Engineer: The target is large ribosomal subunit protein uL30: MEGVEEKKKEVPAVPETLKKKRRNFAELKIKRLRKKFAQKMLRKARRKLIYEKAKHYHKEYRQMYRTEIRMARMARKAGNFYVPAEPKLAFVIRIRGINGVSPKVRKVLQLLRLRQIFNGTFVKLNKASINMLRIVEPYIAWGYPNLKSVNELIYKRGYGKINKKRIALTDNALIARSLGKYGIICMEDLIHEIYTVGKRFKEANNFLWPFKLSSPRGGMKKKTTHFVEGGDAGNREDQINRLIRRMN

The starting nanobody, numbered sequentially along its chain, is: QVQLVESGGGLVQPGGSLRLSCAASGFTLRLNTLGWFRQDPGKEREFVAALAFVDDSTAYADSVKGRFTISRDNAKNTLYLQMNNPKPEDTAVYYCARSRSLRIYYSPEEFDYWGQGTQVTVSS

The two are predicted to dock like this:
Amino acid sequence: MEGVEEKKKEVPAVPETLKKKRRNFAELKIKRLRKKFAQKMLRKARRKLIYEKAKHYHKEYRQMYRTEIRMARMARKAGNFYVPAEPKLAFVIRIRGINGVSPKVRKVLQLLRLRQIFNGTFVKLNKASINMLRIVEPYIAWGYPNLKSVNELIYKRGYGKINKKRIALTDNALIARSLGKYGIICMEDLIHEIYTVGKRFKEANNFLWPFKLSSPRGGMKKKTTHFVEGGDAGNREDQINRLIRRMN
Amino acid sequence: QVQLVESGGGLVQPGGSLRLSCAASGFTLRLNTLGWFRQDPGKEREFVAALAFVDDSTAYADSVKGRFTISRDNAKNTLYLQMNNPKPEDTAVYYCARSRSLRIYYSPEEFDYWGQGTQVTVSS
């Protein structure tokens, strides 16, 4: 700063030190107002960007759906052999508790971040993760989540790991601060990265805290069954989406 | 949309060989188990063999172990049962079945889709 005091021509009035103090307040006020306006304009631009990204994603999702239908029709037209594309994404829910679990099963459940009953996580399907699912199969219900399920899970029960704490994803800024370096700045980017198993799936999924779901409405059959073993446990394919709806 | 279509059944001489095929559609083999069961009229379905696609592990009923071989062709999305040295007691309707399990289970209740069956007759 300025620390220099100057003598001004005398007008009966305010001391020079008070004049300088008033001028400094006025300059600080203008600087603060300019900063507020710049931040306002940045927020407006960000909201528009997020809107355009969401619009683009909805087009992409529609195209993915239309392509799958076209491929199924072409296969039927050429013959009876239809094999859908291999699923890339699973949602895995722990349905049996911690008592009586072998050390190997317990370790795999921990690696899947399924530490409590009715915890759920997204899993990228590859040879290693499928082998983990095989080891814990009696203790989990899993399947192929659709876009609606991914969307509803993240919006309703989405928590992020922020400073080692479980923080509800109530504001896109929370996402942008943690995942912005990967181009994930909003809820829609996060959903897209998870659903499409994008290049940064691992980072996006690790940011998400394991979902804490409720017990299913209408019950698991008890038994889970038992039937047990076969009750609700194992790969439910697309029926996992019905279970998610009952637990979310 | 899940379909299992068996073929290759027929008449075979004892000591000969026969290969059953099961063409699968509507699901990805890797995440599933396919198995063969057989049934005589008026009897329960009997486990014959199964293959878990996740690790290619196999299981066989004791009555067919060493004689039957289960295998697959990923390009054709097809499961095979090679029946070597068949015996008259192997005469039955053979069914292909799918389980969503990554493990092999022997009980018919663990299989959620079944083919129409193909007749195998071993002449005496």

Analyst: Every structure and binding outcome here is a prediction from a modeled interface, not a measurement.

Engineer: The first step puts alanine in place of the binder's Val54, a CDR2 residue resting against target Ile130. What is the predicted impact on binding strength?

Analyst: Predicted binding strength increases, and Ala54 is carried forward. Alanine only grazes Ile130, while binder Arg30 now reaches that residue. The smaller side chain may let the neighboring loop settle closer.

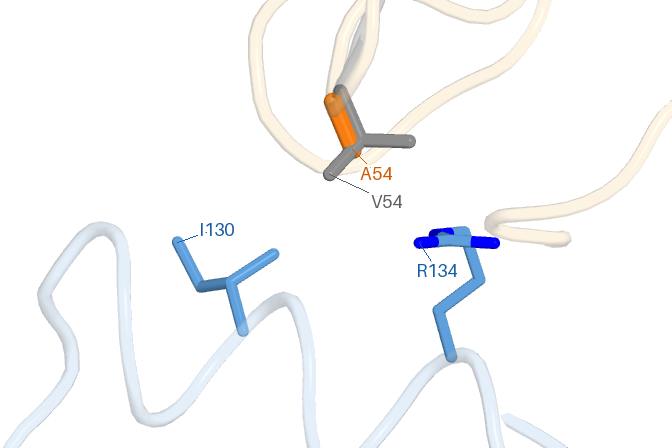
Alanine (orange) in place of binder Val54 (gray), with target Ile130 and Arg134 (blue). These views use one predicted model apiece and draw its polar contacts as dashes; the discussion ignores those that don't recur across predictions.

Engineer: Arg103 in CDR3 hydrogen-bonds to the backbone of target Arg134 and Ile135, leans on Pro138, and bonds to Glu137 through its own backbone. Is modeled binding lower or higher with tyrosine in its place?

Analyst: Lower, so Arg103 stays. Tyrosine keeps the bonds to Arg134 and Glu137 and lies against both, but loses Ile135 and Pro138. Arginine's several hydrogen-bond donors probably suit this stretch of backbone better.

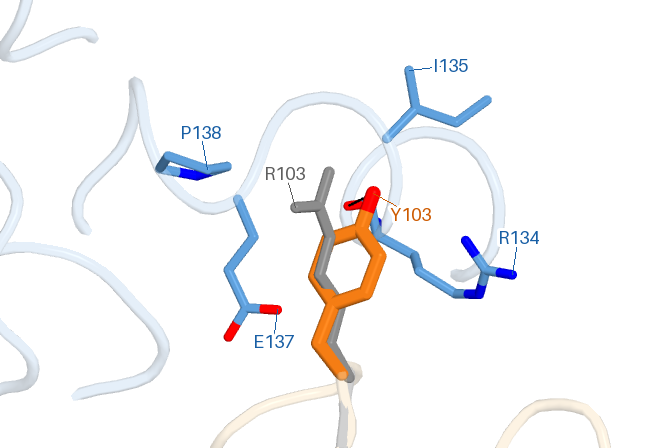
Tyrosine in place of binder Arg103, with target Arg134, Ile135, Glu137 and Pro138.

Engineer: Asp55 in CDR2 forms a salt bridge with target Arg134. Would glutamate in its place improve on the best design so far?

Analyst: No, it is a predicted setback. Glutamate keeps the bridge and adds packing against Arg134, but binder Arg103 loses its backbone bond to target Glu137. The extra length may shift how the loops sit.

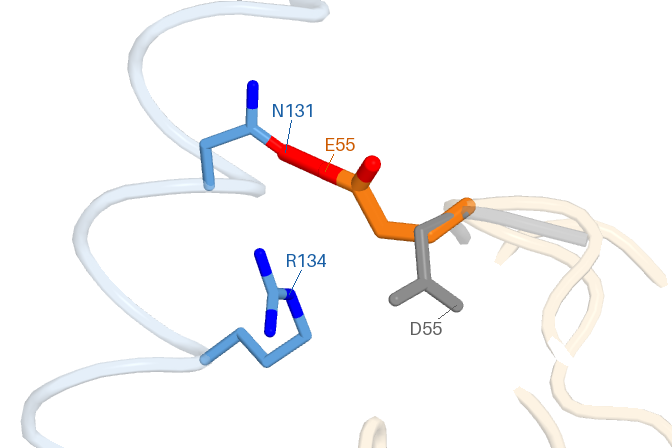
Glutamate in place of binder Asp55, with target Asn131 and Arg134.

Engineer: Arg100 in CDR3 lies along target Asn235, Arg236 and Glu237, hydrogen-bonding to the Asn235 backbone. With serine in its place, is predicted binding tighter or looser?

Analyst: Neither; it is expected to bind about as well, and Arg100 remains. Serine loses Arg236 but keeps the other contacts and adds a bond from its own backbone to Asn235, while binder Ser101 meets target His226. The gains may offset the loss.

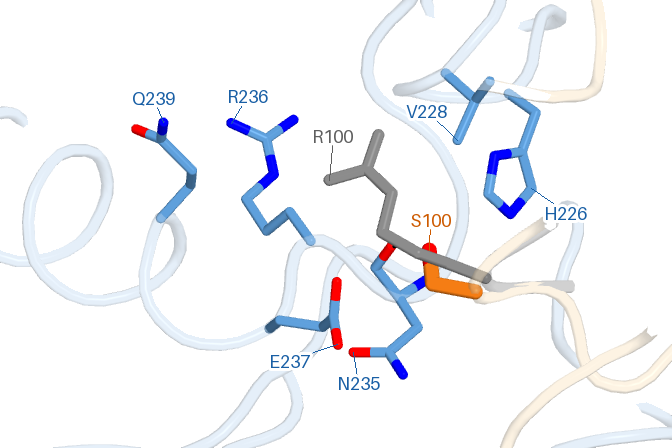
Serine in place of binder Arg100, with target His226, Asn235, Arg236 and Glu237.

Engineer: Ser107 in CDR3 has no lasting contact with the target. Is the computed effect of lysine in its place positive, negative or null?

Analyst: Positive, and Lys107 joins Ala54 in the best design so far. Lysine makes no lasting contact either, so the contacts don't explain the gain. A longer-range electrostatic effect is one possibility.

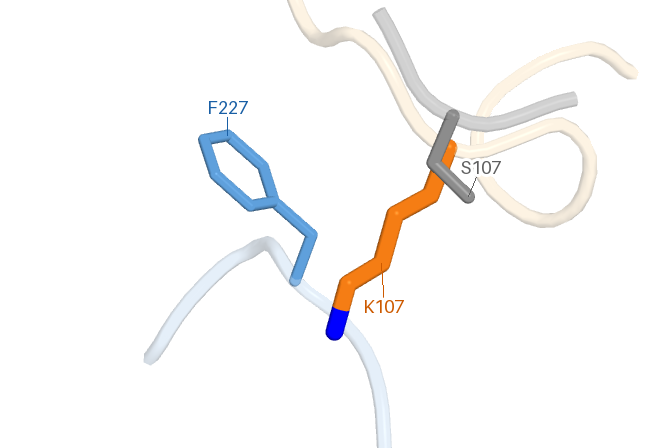
Lysine in place of binder Ser107, with target Phe227.

Engineer: Leu102 in CDR3 nestles among target Ile130, Leu133, Arg134, Glu137 and Trp142, and its backbone hydrogen-bonds to Glu137. What does isoleucine in its place do?

Analyst: Predicted binding strength decreases sharply, so Leu102 stays. Isoleucine loses Ile130 and both interactions with Glu137, although binder Thr28 picks up target Pro87. The two side chains are similarly hydrophobic, so shape is the likely cause: branching next to the backbone seems to fit this pocket poorly.

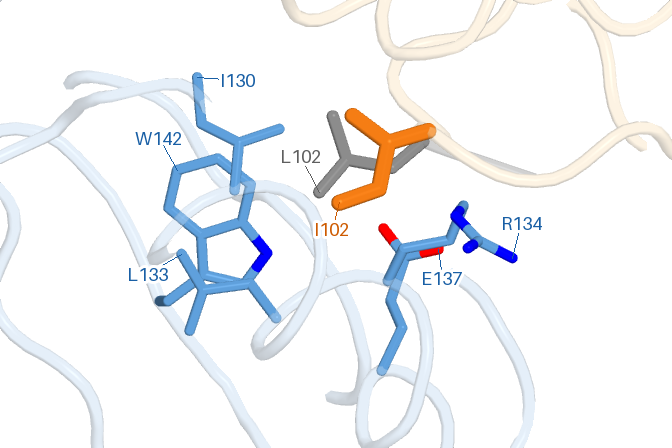
Isoleucine in place of binder Leu102, with target Ile130, Leu133, Arg134, Glu137 and Trp142.

Engineer: Binder Arg100 now rests against target Asn235 and Glu237. Is modeled binding lower or higher with asparagine in its place?

Analyst: Lower, and the substitution is dropped. Asparagine keeps both contacts and adds a hydrogen bond to the Asn235 backbone, so the contacts don't account for the decline. Losing the charge is an unlikely explanation by itself, since serine is tolerated.

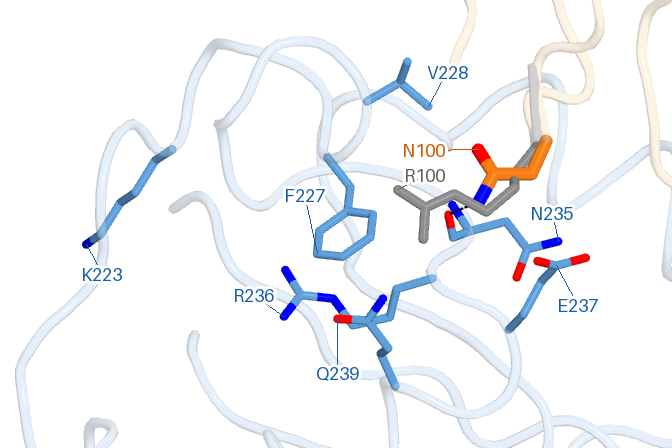
Asparagine in place of binder Arg100, with target Asn235, Arg236 and Glu237.

Engineer: Tyr105 in CDR3 only brushes target Glu137 and Pro138. Would valine in its place be an improvement?

Analyst: No, the prediction is a lateral change, and valine is not adopted. It has no persistent contact with the target, which suggests the ring's light touch contributes little.

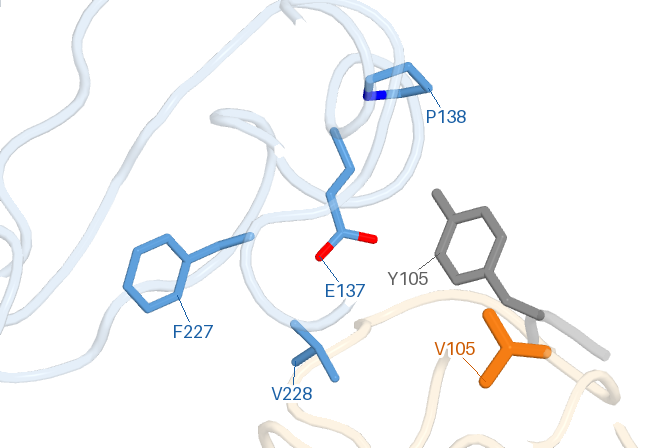
Valine in place of binder Tyr105, with target Glu137, Pro138, Phe227 and Val228.

Engineer: Leu31 in CDR1 sits against target Pro87, Ile130, Trp142 and Tyr144. With tyrosine in its place, is the nanobody expected to bind more tightly or more loosely?

Analyst: More loosely in the prediction, so Leu31 stays. Tyrosine keeps those partners, adds Glu86 and Leu125, and hydrogen-bonds to Glu86 and the Pro87 backbone. Added contacts need not help: this largely hydrophobic patch may accommodate a bulky ring and its hydroxyl only at a cost.

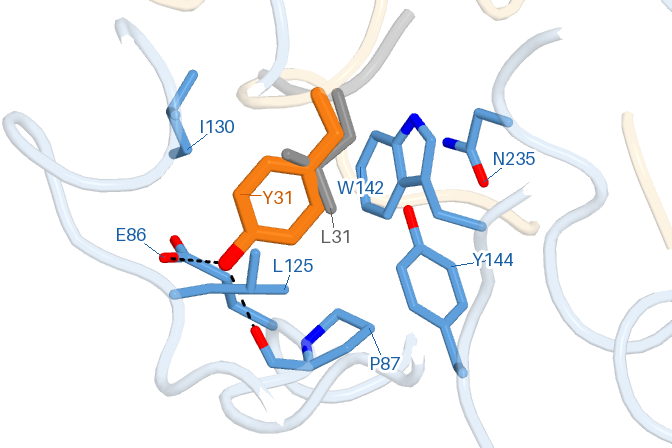
Tyrosine in place of binder Leu31, with target Glu86, Pro87, Leu125, Ile130, Trp142 and Tyr144.

Engineer: This step puts leucine in place of binder Lys107, which has no stable partner on the target. Is the computed effect on affinity positive, negative or null?

Analyst: Strongly negative, so Lys107 is retained. Leucine also finds no partner, and again the contacts offer no explanation. With lysine ahead of serine and far ahead of leucine, the position may favor a polar, positively charged side chain.

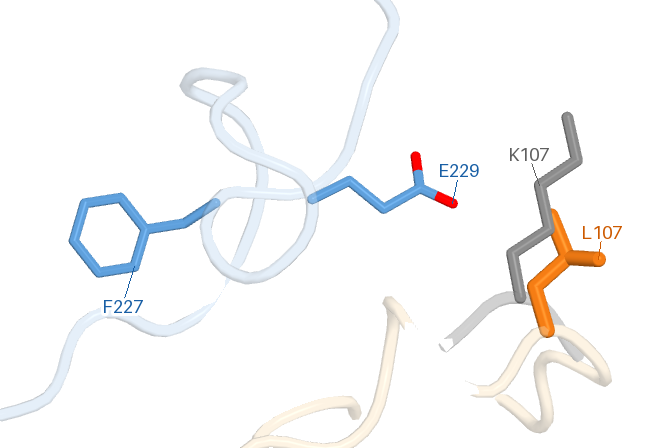
Leucine in place of binder Lys107, with target Phe227 and Glu229.

Engineer: What is the impact of glutamine in place of binder Tyr105, which still skims target Glu137 and Pro138?

Analyst: Predicted binding strength increases, and Gln105 enters the best design so far. Glutamine makes no lasting target contact, and binder Leu102 stops packing against Glu137, so the contacts leave the gain unexplained. Since valine brings no benefit, glutamine's polarity may matter more than removal of the ring.

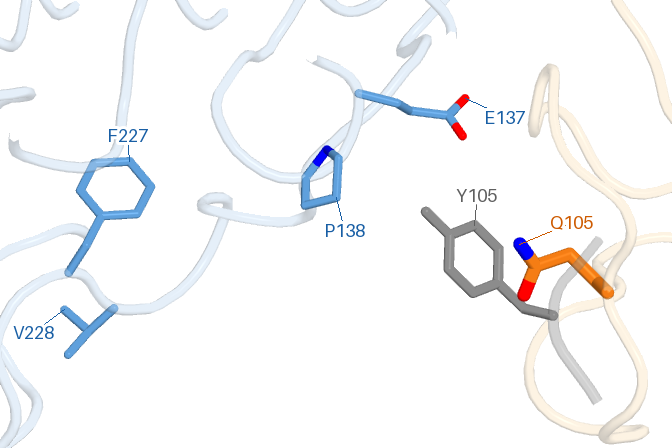
Glutamine in place of binder Tyr105, with target Glu137, Pro138, Phe227 and Val228.

Engineer: Thr28 in CDR1 touches target Val83 and Glu86. Is modeled binding lower or higher with methionine in its place?

Analyst: Lower, so Thr28 remains. Methionine keeps Glu86 but trades Val83 for Pro84. Compact threonine probably fits this target loop better than a long, flexible side chain.

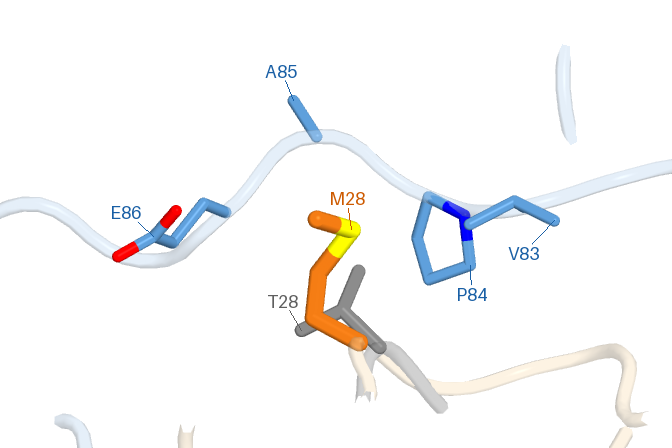
Methionine in place of binder Thr28, with target Val83, Pro84 and Glu86.

Engineer: Arg98 in CDR3 forms a salt bridge with target Glu237. Would glutamine in its place improve the design?

Analyst: No, it is a large predicted setback, and Arg98 stays. Neutral glutamine loses hold of the target, and binder Arg100 loses its hydrogen bond and packing with target Asn235, although binder Leu102 regains packing against Glu137. The bridge likely anchors this part of CDR3.

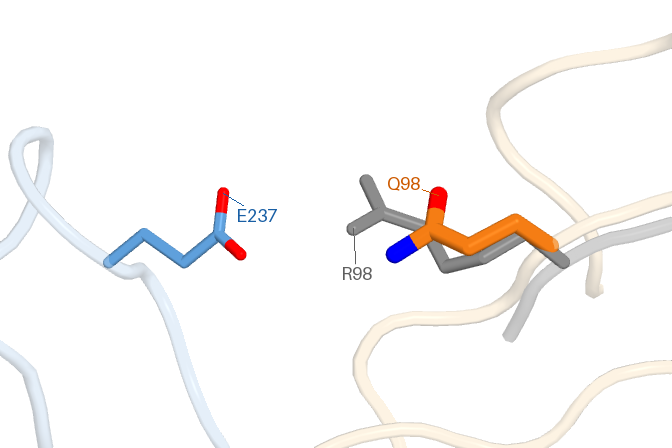
Glutamine in place of binder Arg98, with target Glu237.

Engineer: Phe27 in CDR1 makes only glancing contact with target Tyr82, Val83 and Pro84. Is predicted binding tighter or looser with tyrosine in its place?

Analyst: Far looser in the model, so Phe27 is kept. Tyrosine grazes only Val83. Binder Gly26 loses its backbone-to-backbone bond with Tyr82, and framework Asn77 loses Val83, though binder Leu102 again packs against Glu137. Phe27 may support the shape of CDR1, which an added hydroxyl could disturb.

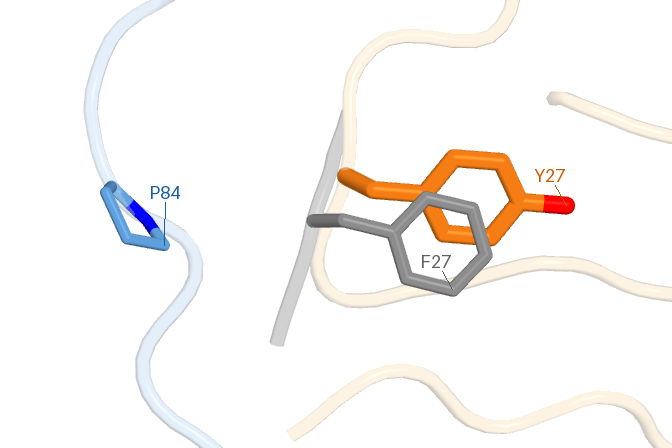
Tyrosine in place of binder Phe27, with target Pro84.

Engineer: Binder Arg103 bonds to the backbone of target Arg134 and Ile135 and rests on Pro138. Is the computed effect of phenylalanine in its place positive, negative or null?

Analyst: Strongly negative, and Arg103 stays. The variant cannot be placed reliably on the target, so its contacts are unknown. Both aromatic substitutions fare worse than arginine, plausibly because this site needs side-chain hydrogen-bond donors, which phenylalanine lacks entirely.

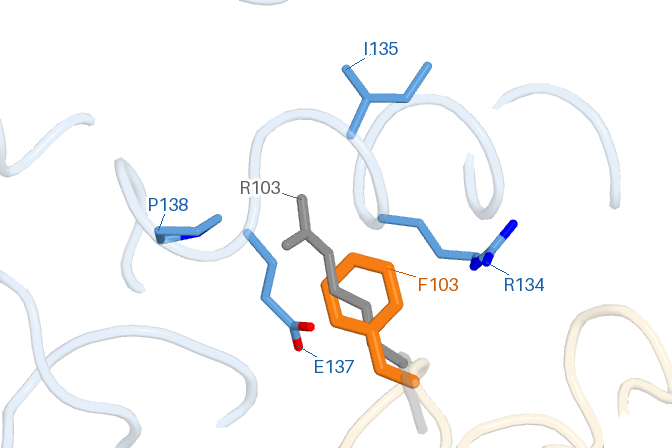
Phenylalanine in place of binder Arg103, with target Arg134, Ile135, Glu137 and Pro138.

Engineer: Which design is best overall?

Analyst: The one carrying Ala54, Gln105 and Lys107, predicted to bind far better than the start and with a confidently modeled interface: QVQLVESGGGLVQPGGSLRLSCAASGFTLRLNTLGWFRQDPGKEREFVAALAFADDSTAYADSVKGRFTISRDNAKNTLYLQMNNPKPEDTAVYYCARSRSLRIQYKPEEFDYWGQGTQVTVSS

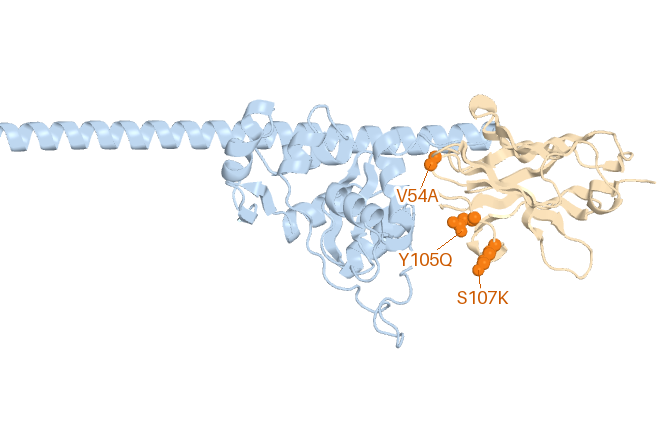
The final complex, with the target pale blue, the binder pale orange, and binder Ala54, Gln105 and Lys107 as orange spheres.

Engineer: What does this target want from a binder?

Analyst: The predictions favor leucines at binder positions 31 and 102, covering the hydrophobic surface around target Ile130 and Trp142. Around them, binder Arg98, Asp55 and Arg30 form salt bridges with target Glu237, Arg134 and Glu86, respectively, though no substitution tests Arg30. Arginine at binder position 103 supplies hydrogen bonds to the target backbone, while Phe27 and Thr28 appear to hold CDR1 along the target's Tyr82 to Glu86 loop.

The predicted gains come where the binder touches lightly or not at all: small alanine at 54, polar glutamine at 105 and positive lysine at 107. Position 100 tolerates serine but does worse with asparagine. The predictions disfavor longer or bulkier side chains at 28, 31 and 55 and tyrosine at 103. They weigh most heavily against tyrosine at 27, glutamine at 98, isoleucine at 102, phenylalanine at 103 and leucine at 107.